Target, RNA polymerase sigma-70 factor from Alistipes: MDVEKTAVRIQGRESVAMTTAEFGRLFATWRARFEAIACRYVRSAAVAEDLVSDSFMSFWENRGRIPADANLQAYILIIVRNKCLDWLRAQSLHAKIEQEVYELRRRVLAADIRSLQAFNPEEIFSAEVAAIVRQSLDRLPELTREVFVARRFEELSYKEIAEKYGITVRRVEFELEKAVKQLRVALKDYLPVLLMLLSDNILRS

Starting design, a 68-residue minibinder: MSLFEKFSKKLKEAMREFREKRPGASSREEIDFYLAYLEKMAQQPDPEERRQARLFKIKFFAEFILED

The predicted pose of the binder on its target:
Amino acid sequence: MDVEKTAVRIQGRESVAMTTAEFGRLFATWRARFEAIACRYVRSAAVAEDLVSDSFMSFWENRGRIPADANLQAYILIIVRNKCLDWLRAQSLHAKIEQEVYELRRRVLAADIRSLQAFNPEEIFSAEVAAIVRQSLDRLPELTREVFVARRFEELSYKEIAEKYGITVRRVEFELEKAVKQLRVALKDYLPVLLMLLSDNILRS
Amino acid sequence: MSLFEKFSKKLKEAMREFREKRPGASSREEIDFYLAYLEKMAQQPDPEERRQARLFKIKFFAEFILED
């Protein structure tokens, strides 16, 4: 086993495989949304367009290192956030060098940097997931929700739950399976992002 | 991993105290308390502890759909 193949096997996952046509569709589908997000921070449509384009190109160039099951939109948004932050920091340094004439600009840039530093993809996706979980659990039938809470929050055994609610262990299993299936559907788009954020710190450095 | 164990222990203790104070609380009230407590944990002043608490929250939600 050569070193190149060993390195790929050590990662233990297939990487993103994407044609140029598929990349073009991904870009066309998401560019405007990411440009709107970027523009809130860089306050220039032209700069936002450049940074988003650069972000998609960075994704394309690094696709061989990205797990095949990753949420590509979340991955690219992290690149966009980081490039916006880098741009704002460069603007802040430039304004500092240009002295007093740009003091108001420097204060605005500092505020934007603080706002973007508080913008954290982990926090945004975590909050979105929490909202989906709350909504999904609220829509469950009462017994299903109670069984799920008893199992996952109170950590009761199947037998303890069955006894508590006067039902069979098999009924407990059925209700849990129903709750989990509903949550899997509700969280379908976020699971790869959640796993990526838990298992890999590359995007945070 | 001891930081995640610390967060897990704090969460279990908080939930036990909630149930002792509110033994008649509905499952909806338990969910609301639990989610609010997770948000509180994710607001650590130290940046690294804040990041780890957010990852703990994410891991916990992922486990809802990965465990039987």

The site was almost entirely helical. Binder helix 2 lay against target Leu137, Arg145, Val149 and Phe153, while helix 3 covered a largely nonpolar surface including Val129, Val133, Phe148 and several leucines between Leu183 and Leu198. Charged target residues such as Glu123, Arg134, Asp138 and Glu155 also met the binder. Throughout, residues numbered above 68 are the target's, and the rest are the binder's. All structures were predicted and all outcomes computed by comparing them, so nothing was measured.

The first variant, I31L+F64Y, changed binder Ile31, which sat among target Leu137, Arg145, Val149 and Phe153, and Phe64, which touched Val133, Phe148, Phe153 and Leu183. Against the starting design, the initial running best, the predicted effect on binding was strongly unfavorable. The binder could no longer be placed reliably. Leucine's different branching or a tyrosine hydroxyl in nonpolar surroundings may have been responsible.

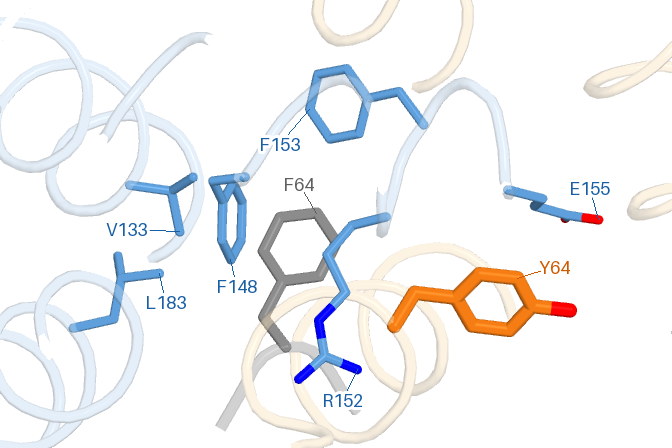
F64Y laid onto the earlier design's pose near target Val133, Phe148, Phe153 and Leu183, with the old side chain gray, the new one orange and target residues blue. Each close-up shows one of several predicted models, with close polar atoms joined by dashes; the text goes by what most predictions agree on, which may be fewer bonds.

Y34I+I65E replaced Tyr34, which rested on target Phe153, and Ile65, which nestled against Leu183, Arg184, Leu187 and Leu191 and hydrogen-bonded to Arg184 through its backbone. So edited, the binder was expected to bind much less strongly. No dependable pose emerged. Burying a carboxylate among leucines was probably costly, although losing the ring at 34 could have contributed.

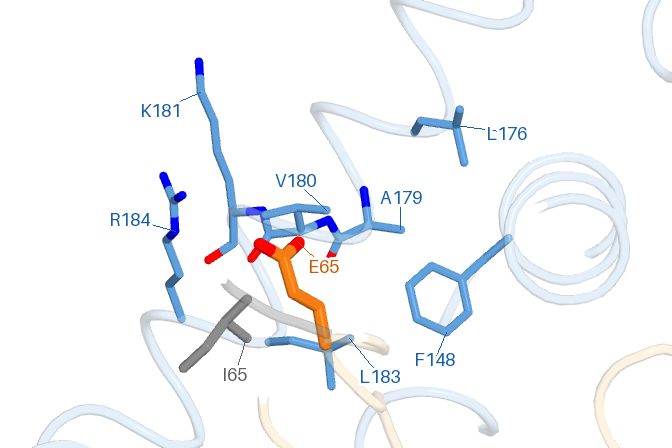
I65E laid onto the earlier design's pose, with target Phe148, Val180, Leu183 and Arg184.

I31H+E67L altered Ile31, beside target Leu137 and Val149, and Glu67, which formed a salt bridge with Arg152. The computed outcome, relative to the running best, was a loss. The binder's position became uncertain. A polar imidazole plausibly suited the nonpolar patch less well than isoleucine, but the ion pair was removed at the same time.

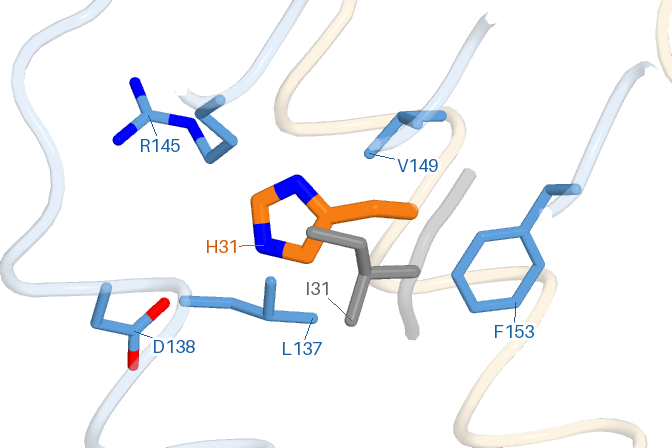
I31H among target Leu137, Arg145, Val149 and Phe153.

S27Y+R28Q changed neighbors on helix 2. Ser27 had hydrogen-bonded to target Arg145 and touched Glu146, while Arg28, close to Arg145, engaged both the charge and the backbone of Asp138. The variant showed reduced predicted binding, with no trustworthy arrangement of the complex. Tyrosine may have been too bulky for serine's place, and neutral glutamine could not form a salt bridge.

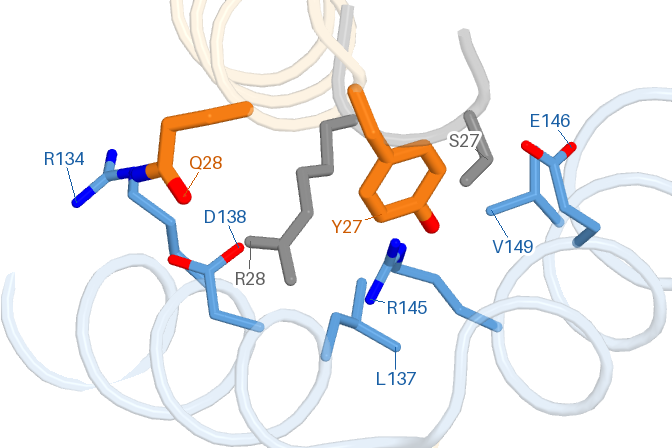
S27Y+R28Q with target Asp138, Arg145, Glu146 and Val149.

K12L+I31D exchanged Lys12, the salt-bridge partner of target Glu155, and Ile31, in its patch by Leu137, Val149 and Phe153. This yielded a binder modelled to grip far less firmly than the running best. Its contacts could not be assigned. Stripping water from aspartate likely cost more than nearby target Arg145 could repay, though the lysine's share was not isolated.

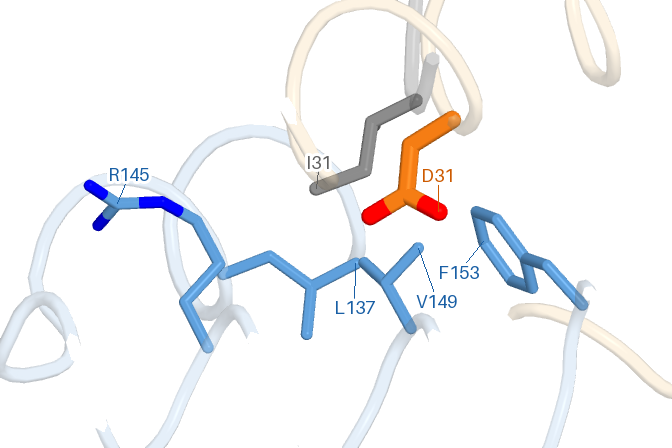
I31D laid onto the earlier design's pose, with target Leu137, Arg145, Val149 and Phe153.

S2T added a methyl group to Ser2, a loop residue with no consistent target contact. The computed verdict was that binding held steady. Threonine found no lasting partner either, as might be expected away from the interface.

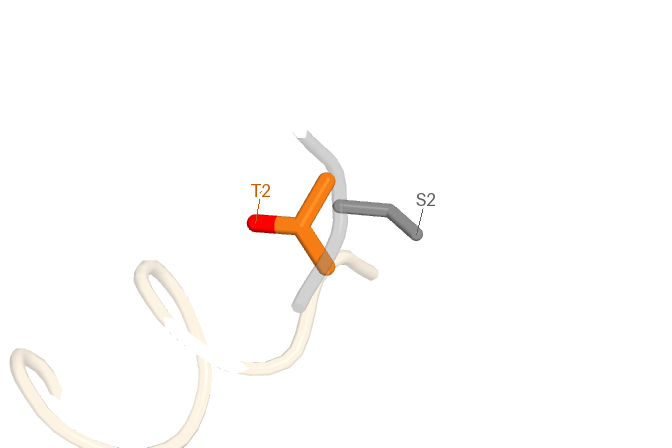
S2T, with no target residue close enough to be drawn.

L66P changed the loop residue just after helix 3, where leucine leaned on target Leu191. Its predicted effect on binding was neutral. Pro66 touched Arg184 instead, while binder Ile65 lost its packing and backbone hydrogen bond with Arg184, and Phe64 lost contact with Phe153. The binder's tail apparently tolerated some rearrangement, but the mutation was not kept.

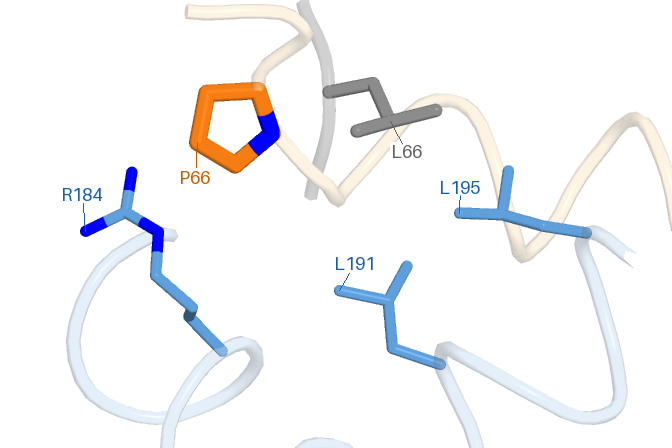
L66P near target Arg184, Leu191 and Leu195.

R19E reversed the charge of Arg19 on helix 1, which lay against target Glu154. With this mutation, the binder was expected to bind about as strongly as before. Glu19 now put a negative charge near Glu154. Water may have screened the repulsion, or this contact may simply have mattered little.

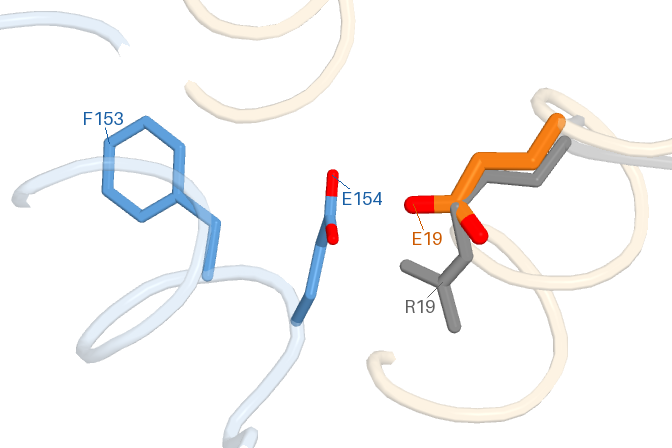
R19E beside target Phe153 and Glu154.

R54K+L55F altered helix 3, where Arg54 formed a salt bridge with target Glu123 and Leu55 touched Leu197. Against the running best, the predicted outcome was a large loss. No reliable pose remained to explain it. Lysine kept the charge with different reach and hydrogen-bonding geometry, while phenylalanine added rigid bulk, and either could have disturbed the fit.

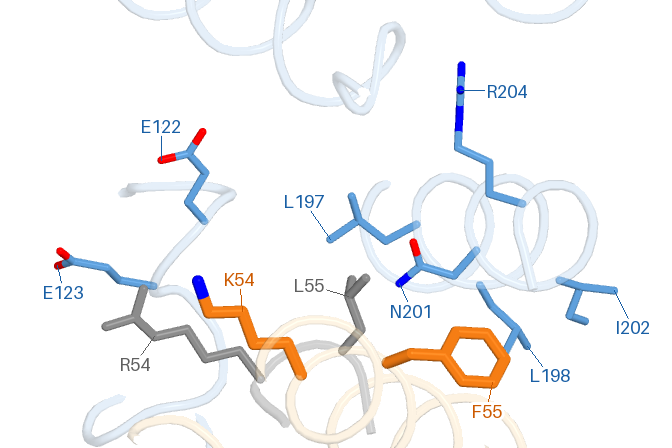
R54K+L55F with target Glu122, Glu123, Leu197, Leu198 and Asn201.

L55E changed only Leu55, the neighbor of target Leu197. This variant showed essentially unchanged binding in the prediction. Glu55 left Leu197 and merely grazed Leu198. The leucine contact therefore seemed dispensable, perhaps because a flexible, charged side chain here could turn toward water.

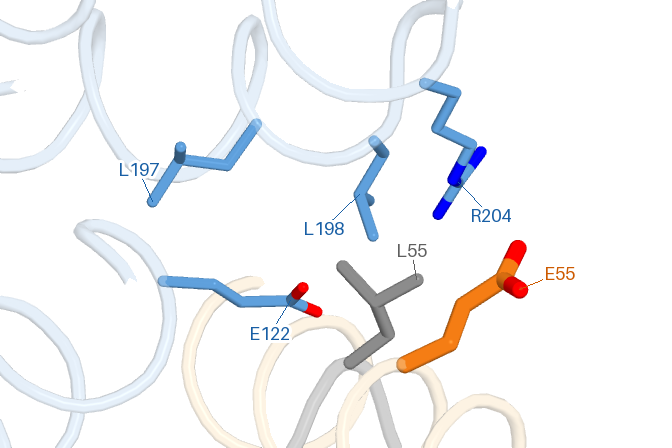
L55E near target Glu122, Leu197, Leu198 and Arg204.

R19E+E30Y combined the charge reversal beside target Glu154 with replacement of Glu30, which touched Val149 and also lay near Glu154. The resulting binder was predicted to grip about as firmly as the running best. Tyr30 rested against Val149 and Glu154, Glu19 again faced a like charge, and binder Lys12 lost its packing against Glu155. Small gains and losses may have cancelled.

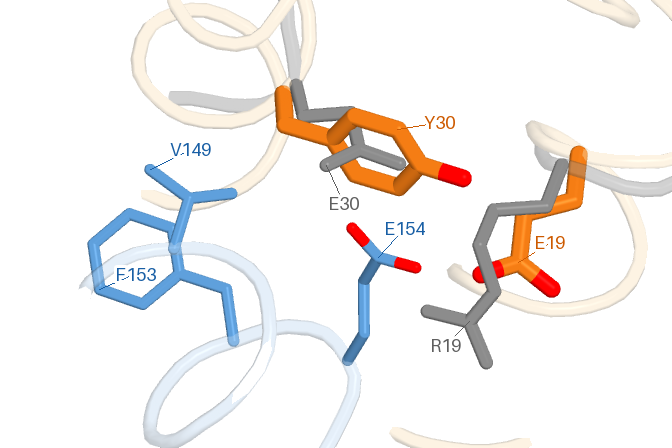
R19E+E30Y with target Val149, Phe153 and Glu154.

D32G+F61N replaced Asp32, paired with target Arg134, and Phe61, whose ring covered Val129, Ala130 and Val133. The computed verdict was sharply worsened binding, and the binder had no well-defined placement. Small, polar asparagine was probably a poor cover for that nonpolar surface. Glycine, however, also removed a salt bridge and could have loosened helix 2.

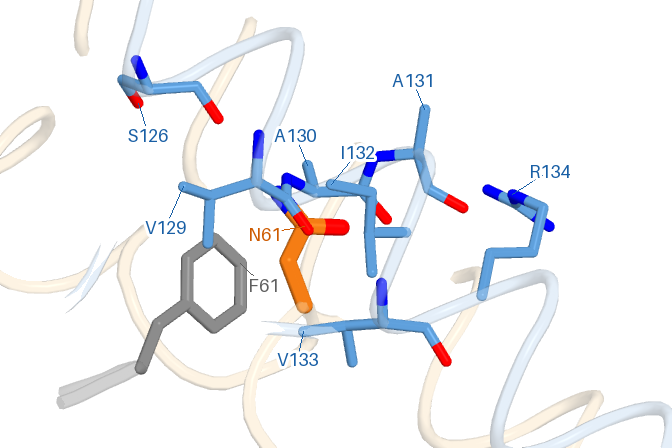
F61N laid onto the earlier design's pose, with target Val129, Ala130 and Val133.

R28E+E30L changed Arg28, which paired with target Asp138 but sat near the positive Arg145, and Glu30, beside Val149 and Glu154. The call on predicted binding was neutral. Glu28 formed a salt bridge with Arg145 while approaching the negative Asp138, apparently trading one attraction and repulsion for another. Leu30 kept the Val149 contact, and binder Glu63 gained a backbone hydrogen bond to Arg152. The starting design remained the running best.

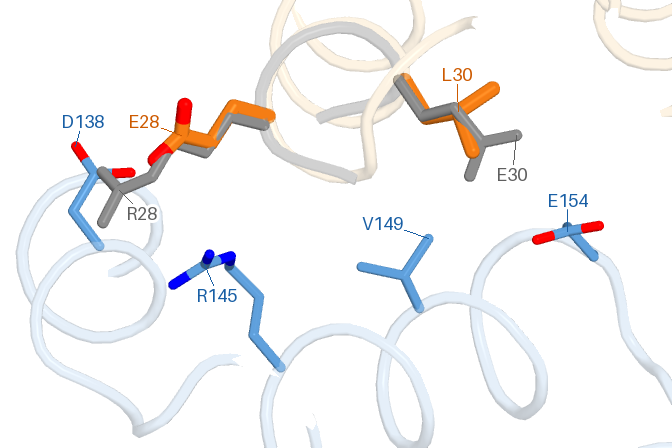
R28E+E30L with target Asp138, Arg145, Val149 and Glu154.

F64L+D68L replaced Phe64, set among target Val133, Phe148, Phe153 and Leu183, and the terminal Asp68, which only brushed Tyr158. Edited this way, the binder was expected to bind more strongly, and both mutations were carried forward in a new running best. Leu64 touched Val133, Phe148 and Arg152, Leu68 still only brushed Tyr158, and binder Lys12 lost its packing against Glu155. A smaller nonpolar side chain may have fitted better at 64, although removing a negative charge at 68 could also have helped.

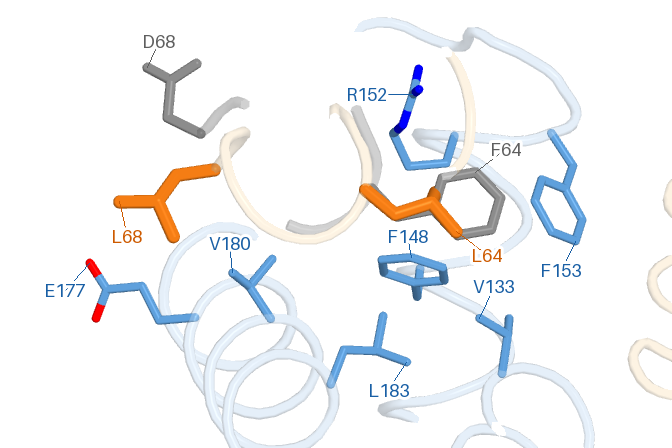
F64L+D68L with target Val133, Phe148, Arg152, Phe153 and Leu183.

E30N shortened and neutralized Glu30, which in the new running best lay against target Val149 and Glu154. The modelled outcome against that design was a loss. Asn30 scarcely reached either residue, and binder Ile65 lost contact with Leu183. Since tyrosine and leucine had kept the Val149 contact in neutral variants, reach seemed to matter more here than relief from charge repulsion.

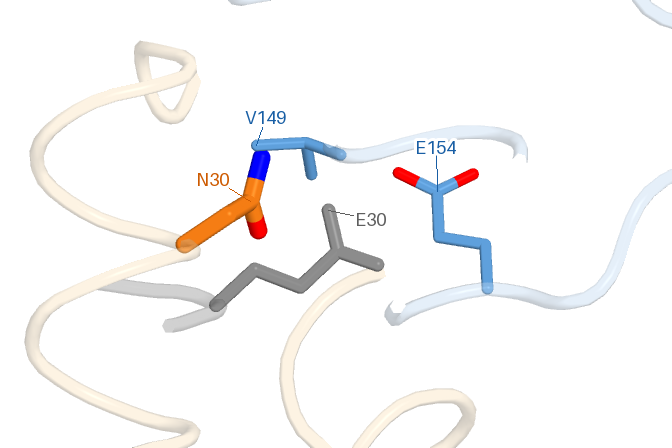
E30N beside target Val149 and Glu154.

R51L+I65W changed Arg51, then only just in contact with target Asn201, and Ile65, among Leu183, Arg184, Leu187 and Leu191. The variant showed greatly reduced predicted binding and gave no credible pose. Tryptophan may have been too large for the space isoleucine filled, though a cost from losing the arginine could not be excluded.

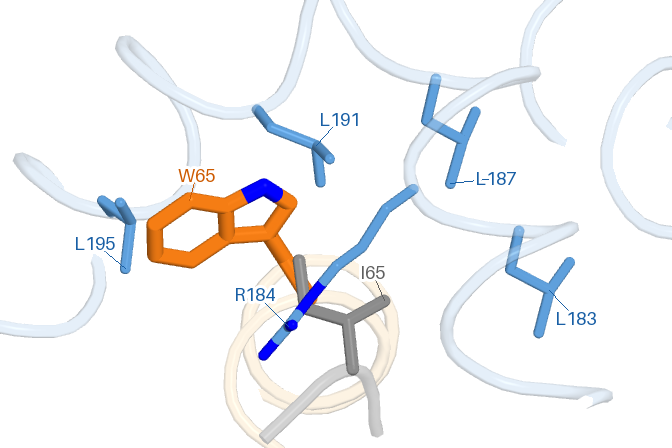
I65W among target Leu183, Arg184, Leu187 and Leu191.

I58V+I65Y trimmed Ile58, which touched target Glu122, Leu194 and Leu198, and put a ring in place of Ile65 by Leu183, Leu187 and Leu191. This yielded a binder computed to grip less firmly than the running best. Val58 exchanged Glu122 for Leu197, and Tyr65 kept the isoleucine's contacts except Leu183. A flat ring perhaps filled this spot less well than a branched chain, but the smaller valine may have shared the blame.

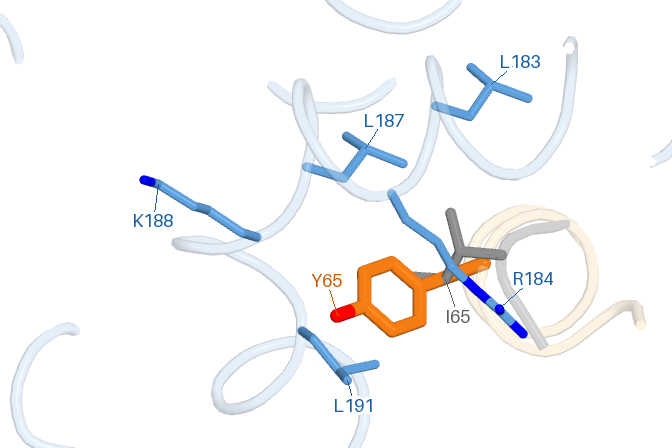
I65Y with target Leu183, Arg184, Leu187, Lys188 and Leu191.

R54H replaced Arg54, whose contact in the running best was a salt bridge with target Glu123. The computed verdict was greatly improved binding, and the mutation was kept. His54 lay against Glu122 and Glu123 and hydrogen-bonded to Ser126. Nearby, binder Arg51 gained packing and a salt bridge with Glu122, and Gln52 gained a hydrogen bond to Asn201. Binder Lys57 gave up its hydrogen bond to Ser126, and Glu67 its packing against Arg152. The compact imidazole probably let this part of helix 3 settle into a polar network worth more than the original ion pair.

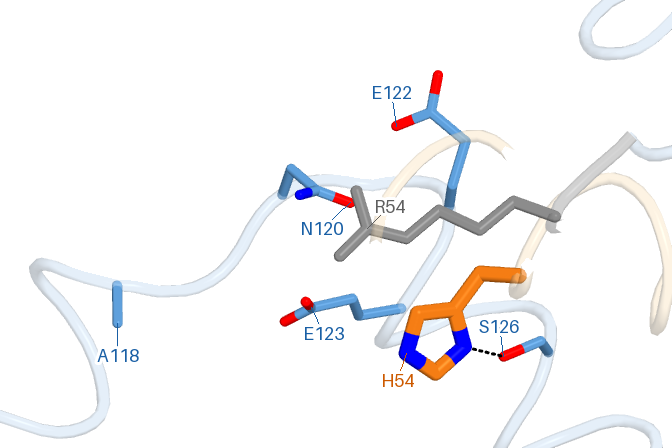
R54H with target Glu122, Glu123 and Ser126.

The overall best design, predicted to bind far better than the start, carried R54H+F64L+D68L: MSLFEKFSKKLKEAMREFREKRPGASSREEIDFYLAYLEKMAQQPDPEERRQAHLFKIKFFAELILEL

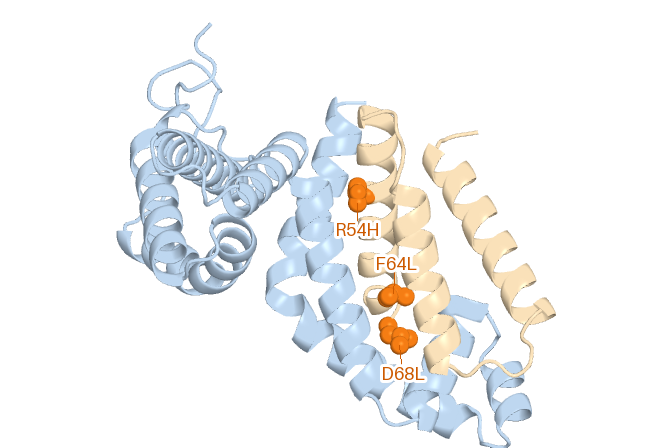
The whole final complex, with the target pale blue, the binder pale orange and the side chains that differ from the start as orange spheres.

For this target, the predictions favored a closely fitted nonpolar interface: binder Ile31 against target Leu137, Val149 and Phe153, Phe61 over Val129, Ala130 and Val133, Leu64 by Phe148, and Ile65 among Leu183, Leu187 and Leu191. They disfavored variants with polar or charged groups at these positions, or large rings at 65, and even leucine at 31 appeared only in a variant that fared much worse. All of these positions were changed alongside another, so their individual preferences remained inferences.

Around that core, the clearest predicted preference was for histidine at binder position 54, able to pack against target Glu122 and Glu123 and hydrogen-bond to Ser126. The predictions also favored a side chain at 30 that reached target Val149 and, more tentatively, a small hydrogen-bonding residue at 27 with a salt-bridging residue of either charge at 28. Binder positions 2, 19, 55 and 66 tolerated the single mutations tried, although phenylalanine at 55 with lysine at 54 was a combination to avoid.